# Side-chain replacements in a minibinder against an Edaphobacter acidisoli hydrolase

An aspartate in a surface loop offers a negative charge to anything approaching this site on a hydrolase from Edaphobacter acidisoli. Beside that loop lies a helical surface that mixes small, nonpolar and charged side chains.

Target sequence: MTRPIDLRRTAHLCIDLQNGFVEKGAPVEVPAARDIIPTVNAISTAIRKSEAINIFVQFTLGSPDVQSWSNWFARMPESQRPQQERFLERGSHYHQLWPDLAVMPADLKVEKSRFSAFIPGASDLNELLKRRGLNTLIITGTLTNVCCESTARDAMQMNYRVIFIEDATAARTPAEHNAAIANMRSTFGEVLTAKHLIANLHAS

Starting binder: GEESFSDEWRELLNEYMSPELREAFMYYMEVMYGDLDSPEARQMFEFLMKRYKERGNDEEYFLRYFSRFRERFS

Structure prediction before any mutation:
């Protein structure tokens, strides 16, 4: 990566590091998610020391989504639907951000109700980014190949500069993770390690 | 020298942690922060100490936490 990062116009999007994805035994547990927490915290710490901002994104599903996203819920066995419809409701245990994720008072939070945070009506994220004049996104979190990749690919096509952090994202399997990284590297963004990112933040 | 917030940290770490965990914790803090007495460093130290205590002083968990950091940043 040769182009410097304009930190005044940069947000770190930390995607879906919630109990429902991180906790052992959770409904949509990503085992590797616990392993990236120290790395994500190092990134968010470096961001807080700069002119950039941290935005923590929470996947939030409620009763309206059962109707408006019925094709997704219809893929689930009926016995599982009540849990899947509710475990990410605002206020639930599984909706909460992982307790060892370092979220500080100055950081921002945004909710989304689809895999991509840029689906119309799913989130206030784009409005927040535009209002603050932000044009560069650093992506961390879960799942690499679902919410992270979906959000990053949409952002790239909306003309955001996308910086995707390969060792601060996690998927259910290494194969799914690596496939998403390959897609990102080939077309949709710049792929960095956390160490390389933080070195570039200090140089900016 | 003068007792600073980072000197208070050392006393707390000695009280609650094994030598191995203290070394790992201090490595993390030193790499992430140039001024260990900065408001940002203090905020992170207080956050991590709170998490350590709430997890029942789980040394194995936090050794793994800091090991992941060290793998990526050393």
């Amino acid at each position: 990566m040769t182009r410097p990062i304009d930190l005044r116009r940069t947000a770190h999007l930390c995607i879906d590091l919630q109990n429902g994805f991180v906790e052992k035994g959770a409904p949509v547990e990503v085992p590797a998610a616990r392993d990236i927490i120290p790395t994500v915290n190092a990134i968010s710490t470096a961001i807080r020391k700069s002119e950039a901002i941290n935005i923590f994104v929470q996947f939030t599903l409620g009763s309206p989504d059962v109707q408006s996203w019925s094709n997704w819920f219809a893929r689930m066995p009926e016995s599982q639907r009540p849990q899947q419809e509710r475990f990410l409701e605002r206020g639930s245990h599984y909706h909460q951000l992982w307790p060892d994720l370092a979220v500080m008072p100055a950081d921002l939070k945004v909710e989304k109700s689809r895999f991509s945070a840029f689906i119309p009506g799913a989130s206030d994220l784009n409005e927040l980014l535009k209002r603050r004049g932000l044009n560069t996104l650093i992506i961390t979190g879960t799942l690499t190949n679902v919410c992270c990749e979906s959000t990053a690919r949409d952002a790239m096509q909306m003309n955001y500069r996308v910086i995707f952090i390969e060792d601060a994202t996690a998927a259910r399997t290494p194969a799914e993770h690596n496939a998403a990284i390959a897609n990102m590297r080939s077309t949709f963004g710049e792929v960095l390690t956390a160490k390389h990112l933080i070195a570039n933040l200090h140089a900016s | 020298g003068e007792e600073s917030f980072s000197d208070e940290w050392r006393e707390l770490l000695n009280e609650y942690m094994s030598p191995e965990l203290r070394e790992a914790f201090m490595y993390y803090m030193e790499v992430m922060y140039g001024d260990l007495d900065s408001p940002e460093a203090r905020q992170m130290f207080e956050f991590l100490m709170k998490r350590y205590k709430e997890r029942g002083n789980d040394e194995e968990y936090f050794l793994r936490y800091f090991s992941r950091f060290r793998e990526r940043f050393s």

The aspartate is target D100. Binder helix 3 lies along its loop, helix 2 meets target A42, T45 and K49, and helix 4 reaches from D100 across target P38 to I198. Every statement about binding here rests on a computed assessment of a modelled interface, so neither structures nor outcomes are measured. Each variant is compared with the current lead, initially the starting binder.

## F47H

Q: What happens when histidine replaces F47 in binder helix 3?

A: The variant is predicted to bind far worse. F47 packs against target D100, L101, A102 and M104, whereas histidine only hydrogen-bonds to the target's P99 backbone. Binder R51 loses its bond to that backbone, and R55 its salt bridge to D100. The smaller, polar ring probably covers the loop poorly.

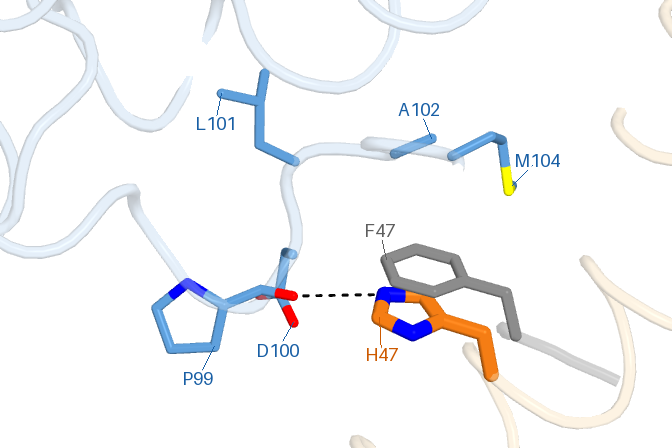
F47H, with the old side chain gray, the new one orange, and target P99, D100, L101, A102 and M104 blue. Here and below, any dashes link polar atoms that lie close in one sampled model; the description keeps to bonds found in a majority of the models.

## M32F

Q: How does phenylalanine fare at position 32 in binder helix 2?

A: The predicted effect is negative. The residue keeps target A42 and reaches I198, but gives up T45 and a backbone hydrogen bond to K49. Binder F69 and F73 both lose A42, and F73 also loses I198, suggesting that the new ring competes with helix 4.

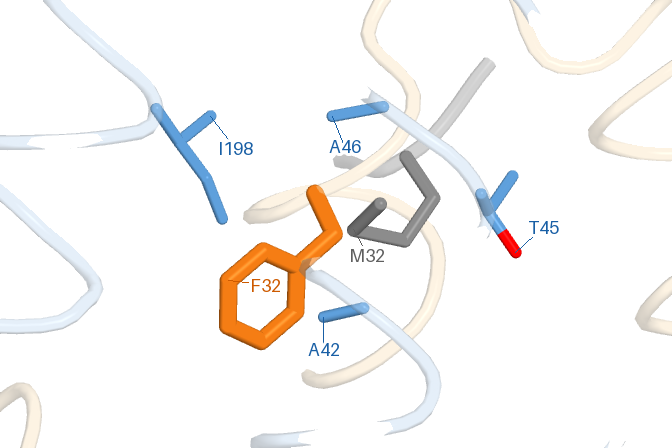
M32F beside target A42, T45, A46 and I198.

## Y65W

Q: What does tryptophan do in place of Y65 in binder helix 4?

A: By the model, binding becomes less likely. Both rings rest on target P38, and tryptophan adds I37, but the hydrogen bond to target N41 disappears. The extra packing apparently does not repay that loss.

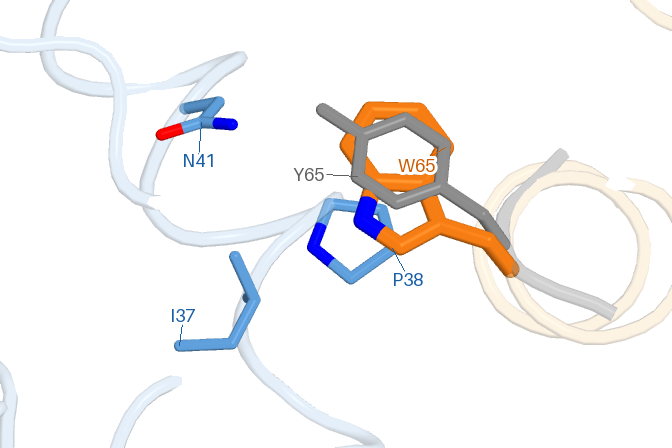
Y65W with target I37, P38 and N41.

## R51Q

Q: How does glutamine compare with R51 in binder helix 3?

A: It is predicted to bind much worse. Glutamine keeps the hydrogen bond to the target's P99 backbone and forms one to D100, but a neutral amide cannot reproduce arginine's salt bridge. That charge pairing probably matters, although binder M32 also loses its backbone bond to target K49.

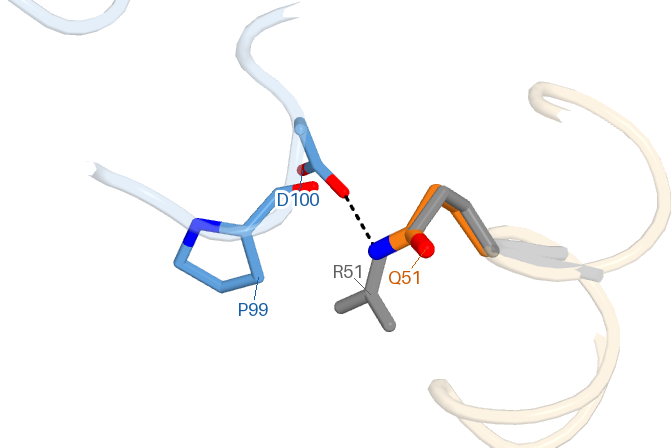
R51Q next to target P99 and D100.

## Y28Q

Q: What follows from replacing Y28 in binder helix 2 with glutamine?

A: The variant is predicted to bind better and becomes the current lead. Tyrosine only grazes target N41, and glutamine makes no lasting contact. Binder Y33 gains packing against target K49, so the benefit may be indirect.

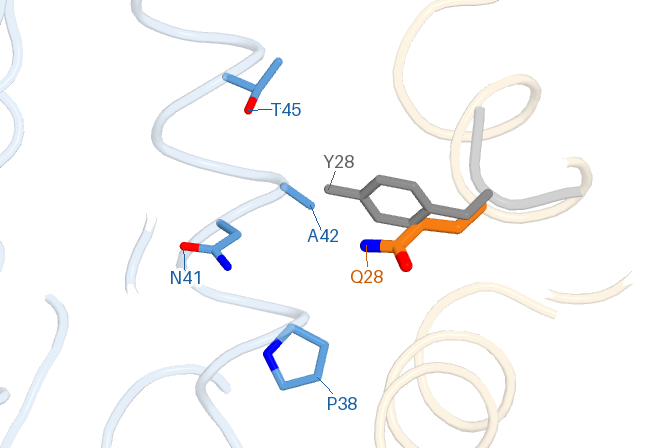
Y28Q near target P38, N41, A42 and T45.

## F47L, R51Q, F69W and F73Y

Q: With Q28 carried forward, what do these replacements in binder helices 3 and 4 do?

A: Their predicted effect is strongly negative, and the model cannot place the binder reliably. In the current lead, F47 and R51 hold the target's D100 loop, while F69 and F73 cover target A42. R51Q is unfavorable alone in the starting binder, but its share here is unknown.

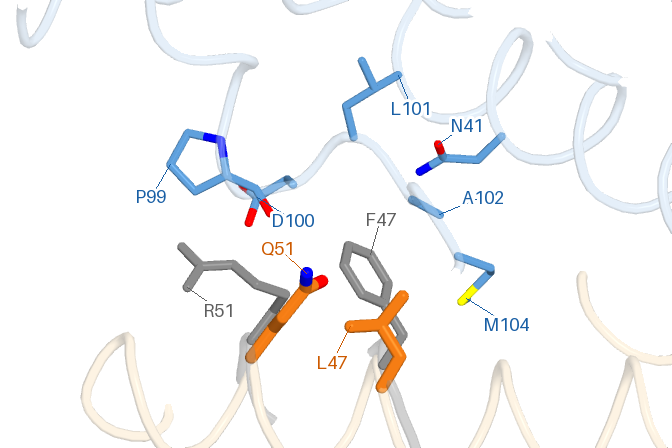
F47L and R51Q laid onto the earlier design's pose, near target N41, P99, D100 and M104.

## F47K, Y61W, F69W and R72F

Q: What if binder position 47 becomes lysine and helix 4 takes new aromatic rings?

A: The model rates binding far less likely and finds no dependable arrangement. Lysine puts a charge where a ring covers the target loop, and tryptophan removes the hydroxyl of Y61, a hydrogen-bond partner of target D100. Any of the replacements could contribute.

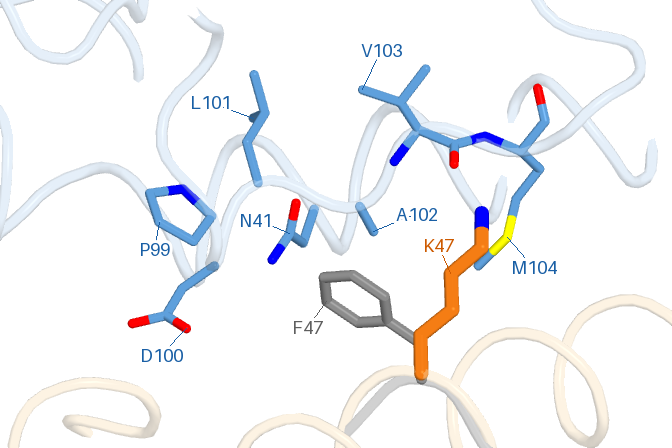
F47K overlaid on the earlier design's pose, with target N41 and P99 through M104.

## M44R, R51F, R55E and F73Y

Q: What comes of rearranging the charges on binder helix 3 while giving F73 a hydroxyl?

A: Predicted binding is far worse, with the binder's position uncertain. Both arginines that pair with target D100 are gone, and E55 may repel it. Binder M44, which lies against target A102, and F73 change too, so the causes cannot be separated.

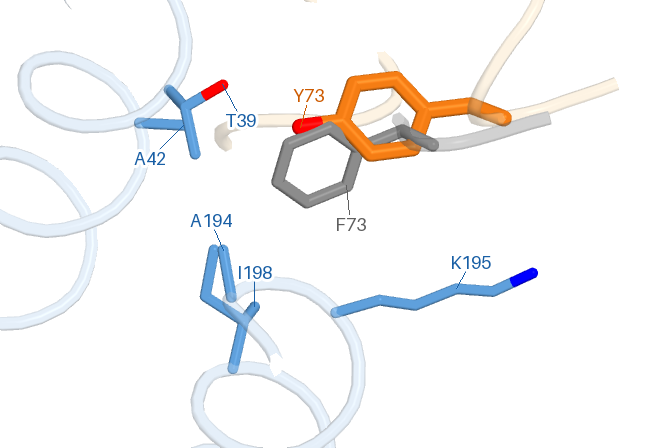
F73Y placed on the earlier design's pose, among target T39, A42, A194, K195 and I198.

## E40I, Q43N, Y65E and R72I

Q: How does the binder respond to isoleucines at 40 and 72, asparagine at 43 and glutamate at 65?

A: It is much less likely to bind, by the model, and no trustworthy complex emerges. In the current lead, Q43 touches target M104, Y65 meets P38 and N41, and R72 contacts D35, T39 and D167. Shortening them together plausibly removes too much packing.

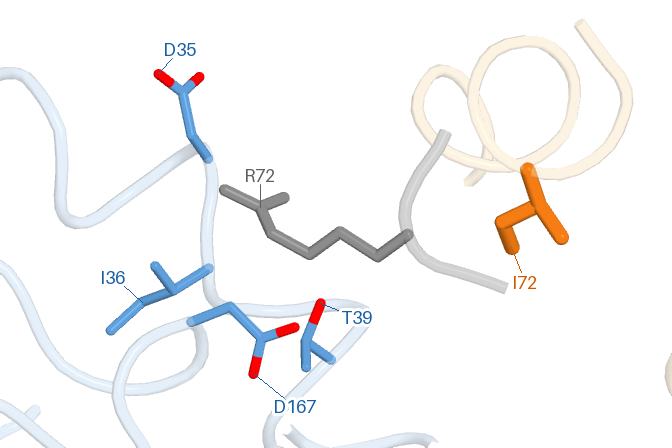
R72I superimposed on the earlier design's pose, with target D35, I36, T39 and D167.

## R51Y

Q: What is the effect of tyrosine at binder position 51?

A: The predicted effect is large and negative. Without a reliable structure, the new contacts are unknown. Tyrosine, like glutamine, can hydrogen-bond but lacks a positive charge, which supports the inference that target D100 favors a cation here.

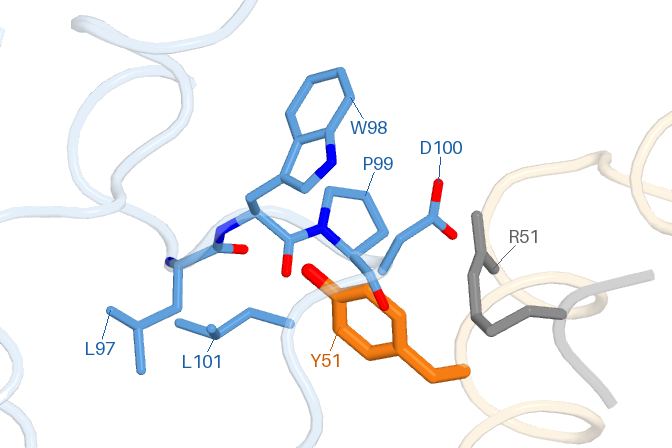
R51Y laid onto the earlier design's pose, beside target L97 through L101.

## Y33Q, E40Q, R55E and Y65D

Q: What happens with glutamines at binder positions 33 and 40 and acids at 55 and 65?

A: This variant is predicted to bind far worse, and its placement is unresolved. It loses the rings that lie against target T45, K49 and P38, and adds negative charge near D100. Either could hurt.

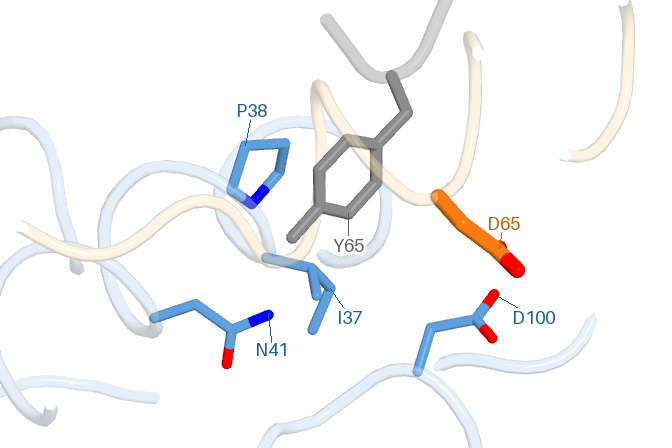
Y65D overlaid on the earlier design's pose, with target I37, P38, N41 and D100.

## F47H with Q28

Q: How does histidine at 47 fare in the binder that carries Q28?

A: Binding is again far less likely, by the model. This time no convincing binding geometry appears, but the loss of phenylalanine's packing on the target loop remains a reasonable explanation.

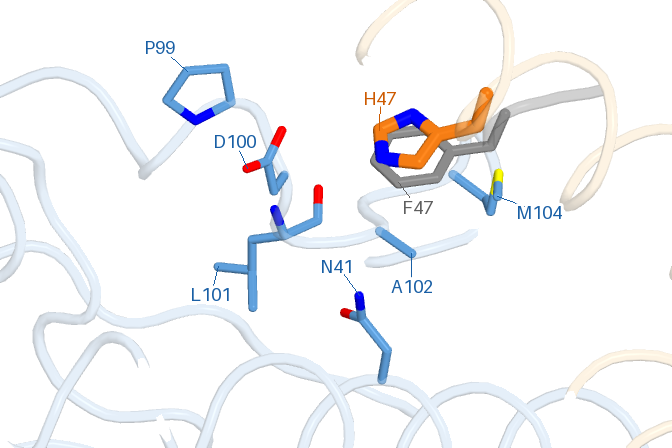
F47H with target N41, P99, D100, L101, A102 and M104.

## E71R

Q: What does reversing the charge of E71 in binder helix 4 do?

A: The predicted effect is strongly negative. Neither glutamate nor arginine touches the target consistently, so the contacts do not explain the result.

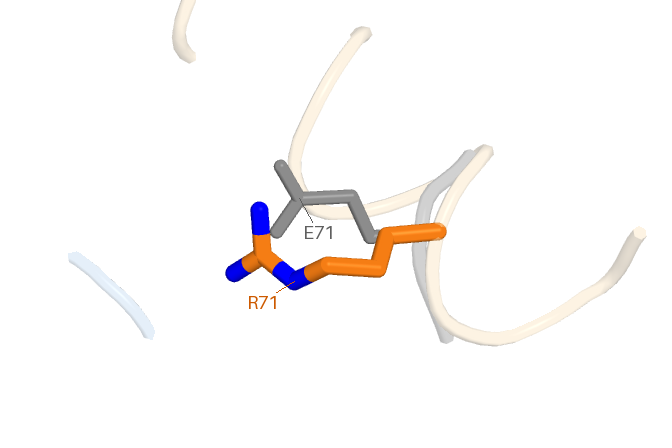
E71R, with no target residue close enough to be drawn.

## Q43L, R55Y, Y65F and R72Q

Q: What results from making these binder side chains less polar?

A: The model predicts much worse binding and gives no reliable orientation. The replacements remove the charge R55 offers target D100 and the hydroxyl Y65 offers target N41, while altering the partners of target M104 and D167. No single loss is isolated.

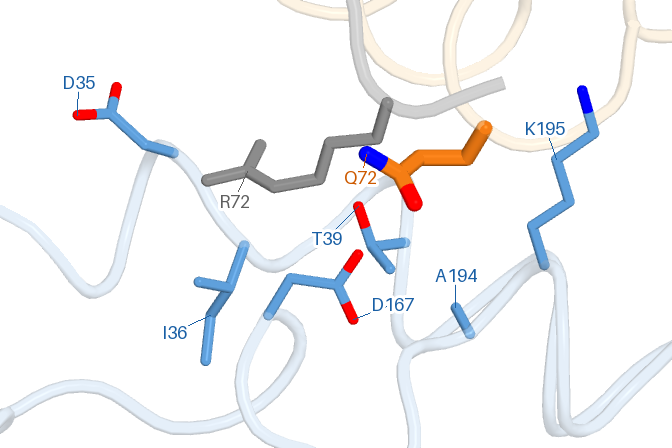
R72Q near target D35, I36, T39 and D167.

## R51G, Y61E, F62Y and R68W

Q: How does glycine at binder position 51 combine with these helix 4 replacements?

A: Together they make binding far less likely, by the model, and leave the complex ill-defined. Binder R51 and R68 can no longer form salt bridges with target D100 and D35, respectively, and E61 may repel D100. Glycine could also loosen helix 3.

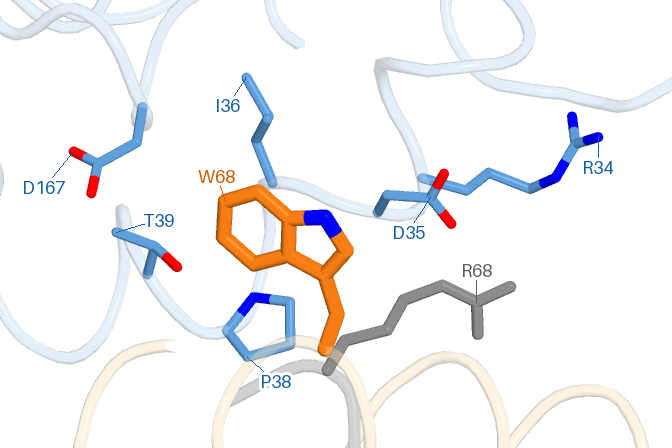
R68W beside target R34, D35, P38 and T39.

## E2S, Y33F, S38T and E40Q

Q: What happens when the binder drops the acids at 2 and 40, loses the hydroxyl at 33 and takes threonine at loop position 38?

A: The predicted effect is positive, making this the current lead. F33 keeps tyrosine's packing against target T45 and K49, and Q40 now rests against K49. Binder positions 2 and 38 have no persistent contact before or after. A closer fit around K49 may help, but no replacement can be credited alone.

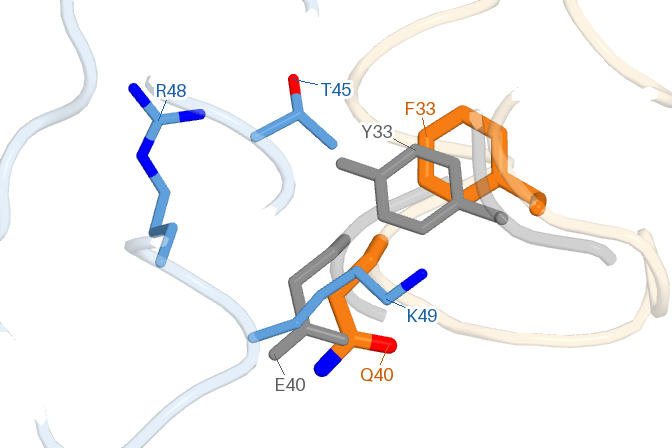
Y33F and E40Q with target T45, R48 and K49.

## F47H with S2, Q28, F33, T38 and Q40

Q: What does histidine at 47 do in this updated binder?

A: Once more it is predicted to bind far worse, with no dependable placement. The changes elsewhere do not appear to compensate for losing phenylalanine against target L101, A102 and M104.

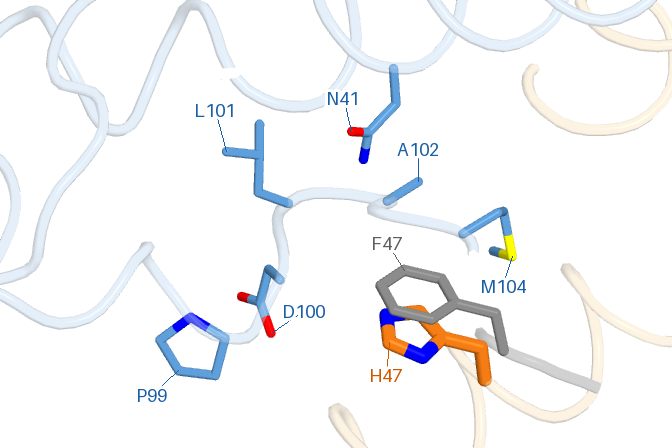
F47H beside target N41, P99 through A102, and M104.

## F33L

Q: How does leucine compare with F33 in binder helix 2?

A: The leucine variant is much less likely to bind, by the model, and its contacts cannot be assigned. Tyrosine and phenylalanine both span target T45 and K49, so a broad, flat ring probably matters more than hydrophobicity alone.

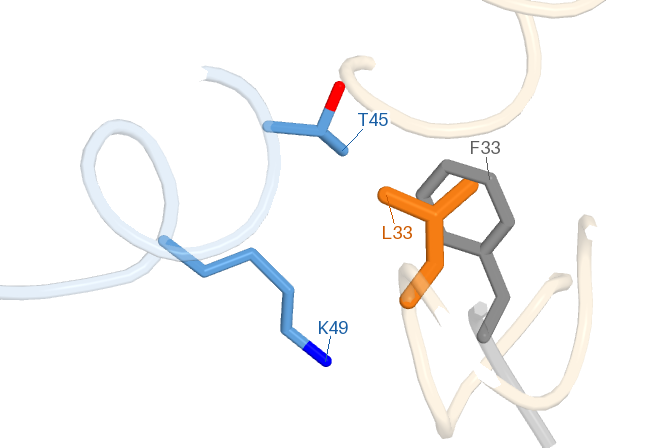
F33L next to target T45 and K49.

## What this target wants from a binder

The best design carries E2S, Y28Q, Y33F, S38T and E40Q. It is predicted to bind better than the starting binder, and its interface is modelled with confidence.

Final binder: GSESFSDEWRELLNEYMSPELREAFMYQMEVMFGDLDTPQARQMFEFLMKRYKERGNDEEYFLRYFSRFRERFS

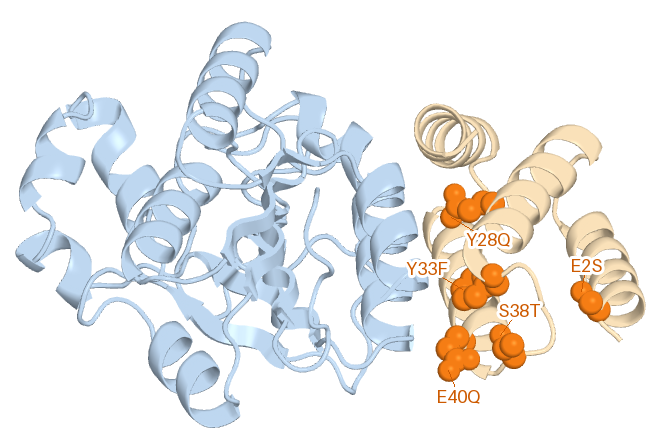
The final complex, with the target pale blue, the binder pale orange and side chains that differ from the start as orange spheres.

At the target's D100 loop, the predictions favor phenylalanine at binder position 47 for packing and arginine at 51 for a salt bridge. Binder R55 and Y61 also engage D100, although they are only changed in combinations.

Along the target's helices, the predictions favor an aromatic ring at binder position 33 against T45 and K49, methionine over phenylalanine at 32, and tyrosine at 65 to cover P38 and hydrogen-bond to N41. Glutamine is preferred to tyrosine at 28. Binder F69 and F73 cover target A42, with F73 extending to I198, while binder R68 and R72 pair with target D35 and D167; none of these is tested alone.

The predictions argue against histidine at binder position 47, neutral residues at 51, leucine at 33, bulkier side chains at 32 or 65, and replacing several established contact residues at once. They also disfavor arginine at 71, so a position without target contacts is not necessarily free to change.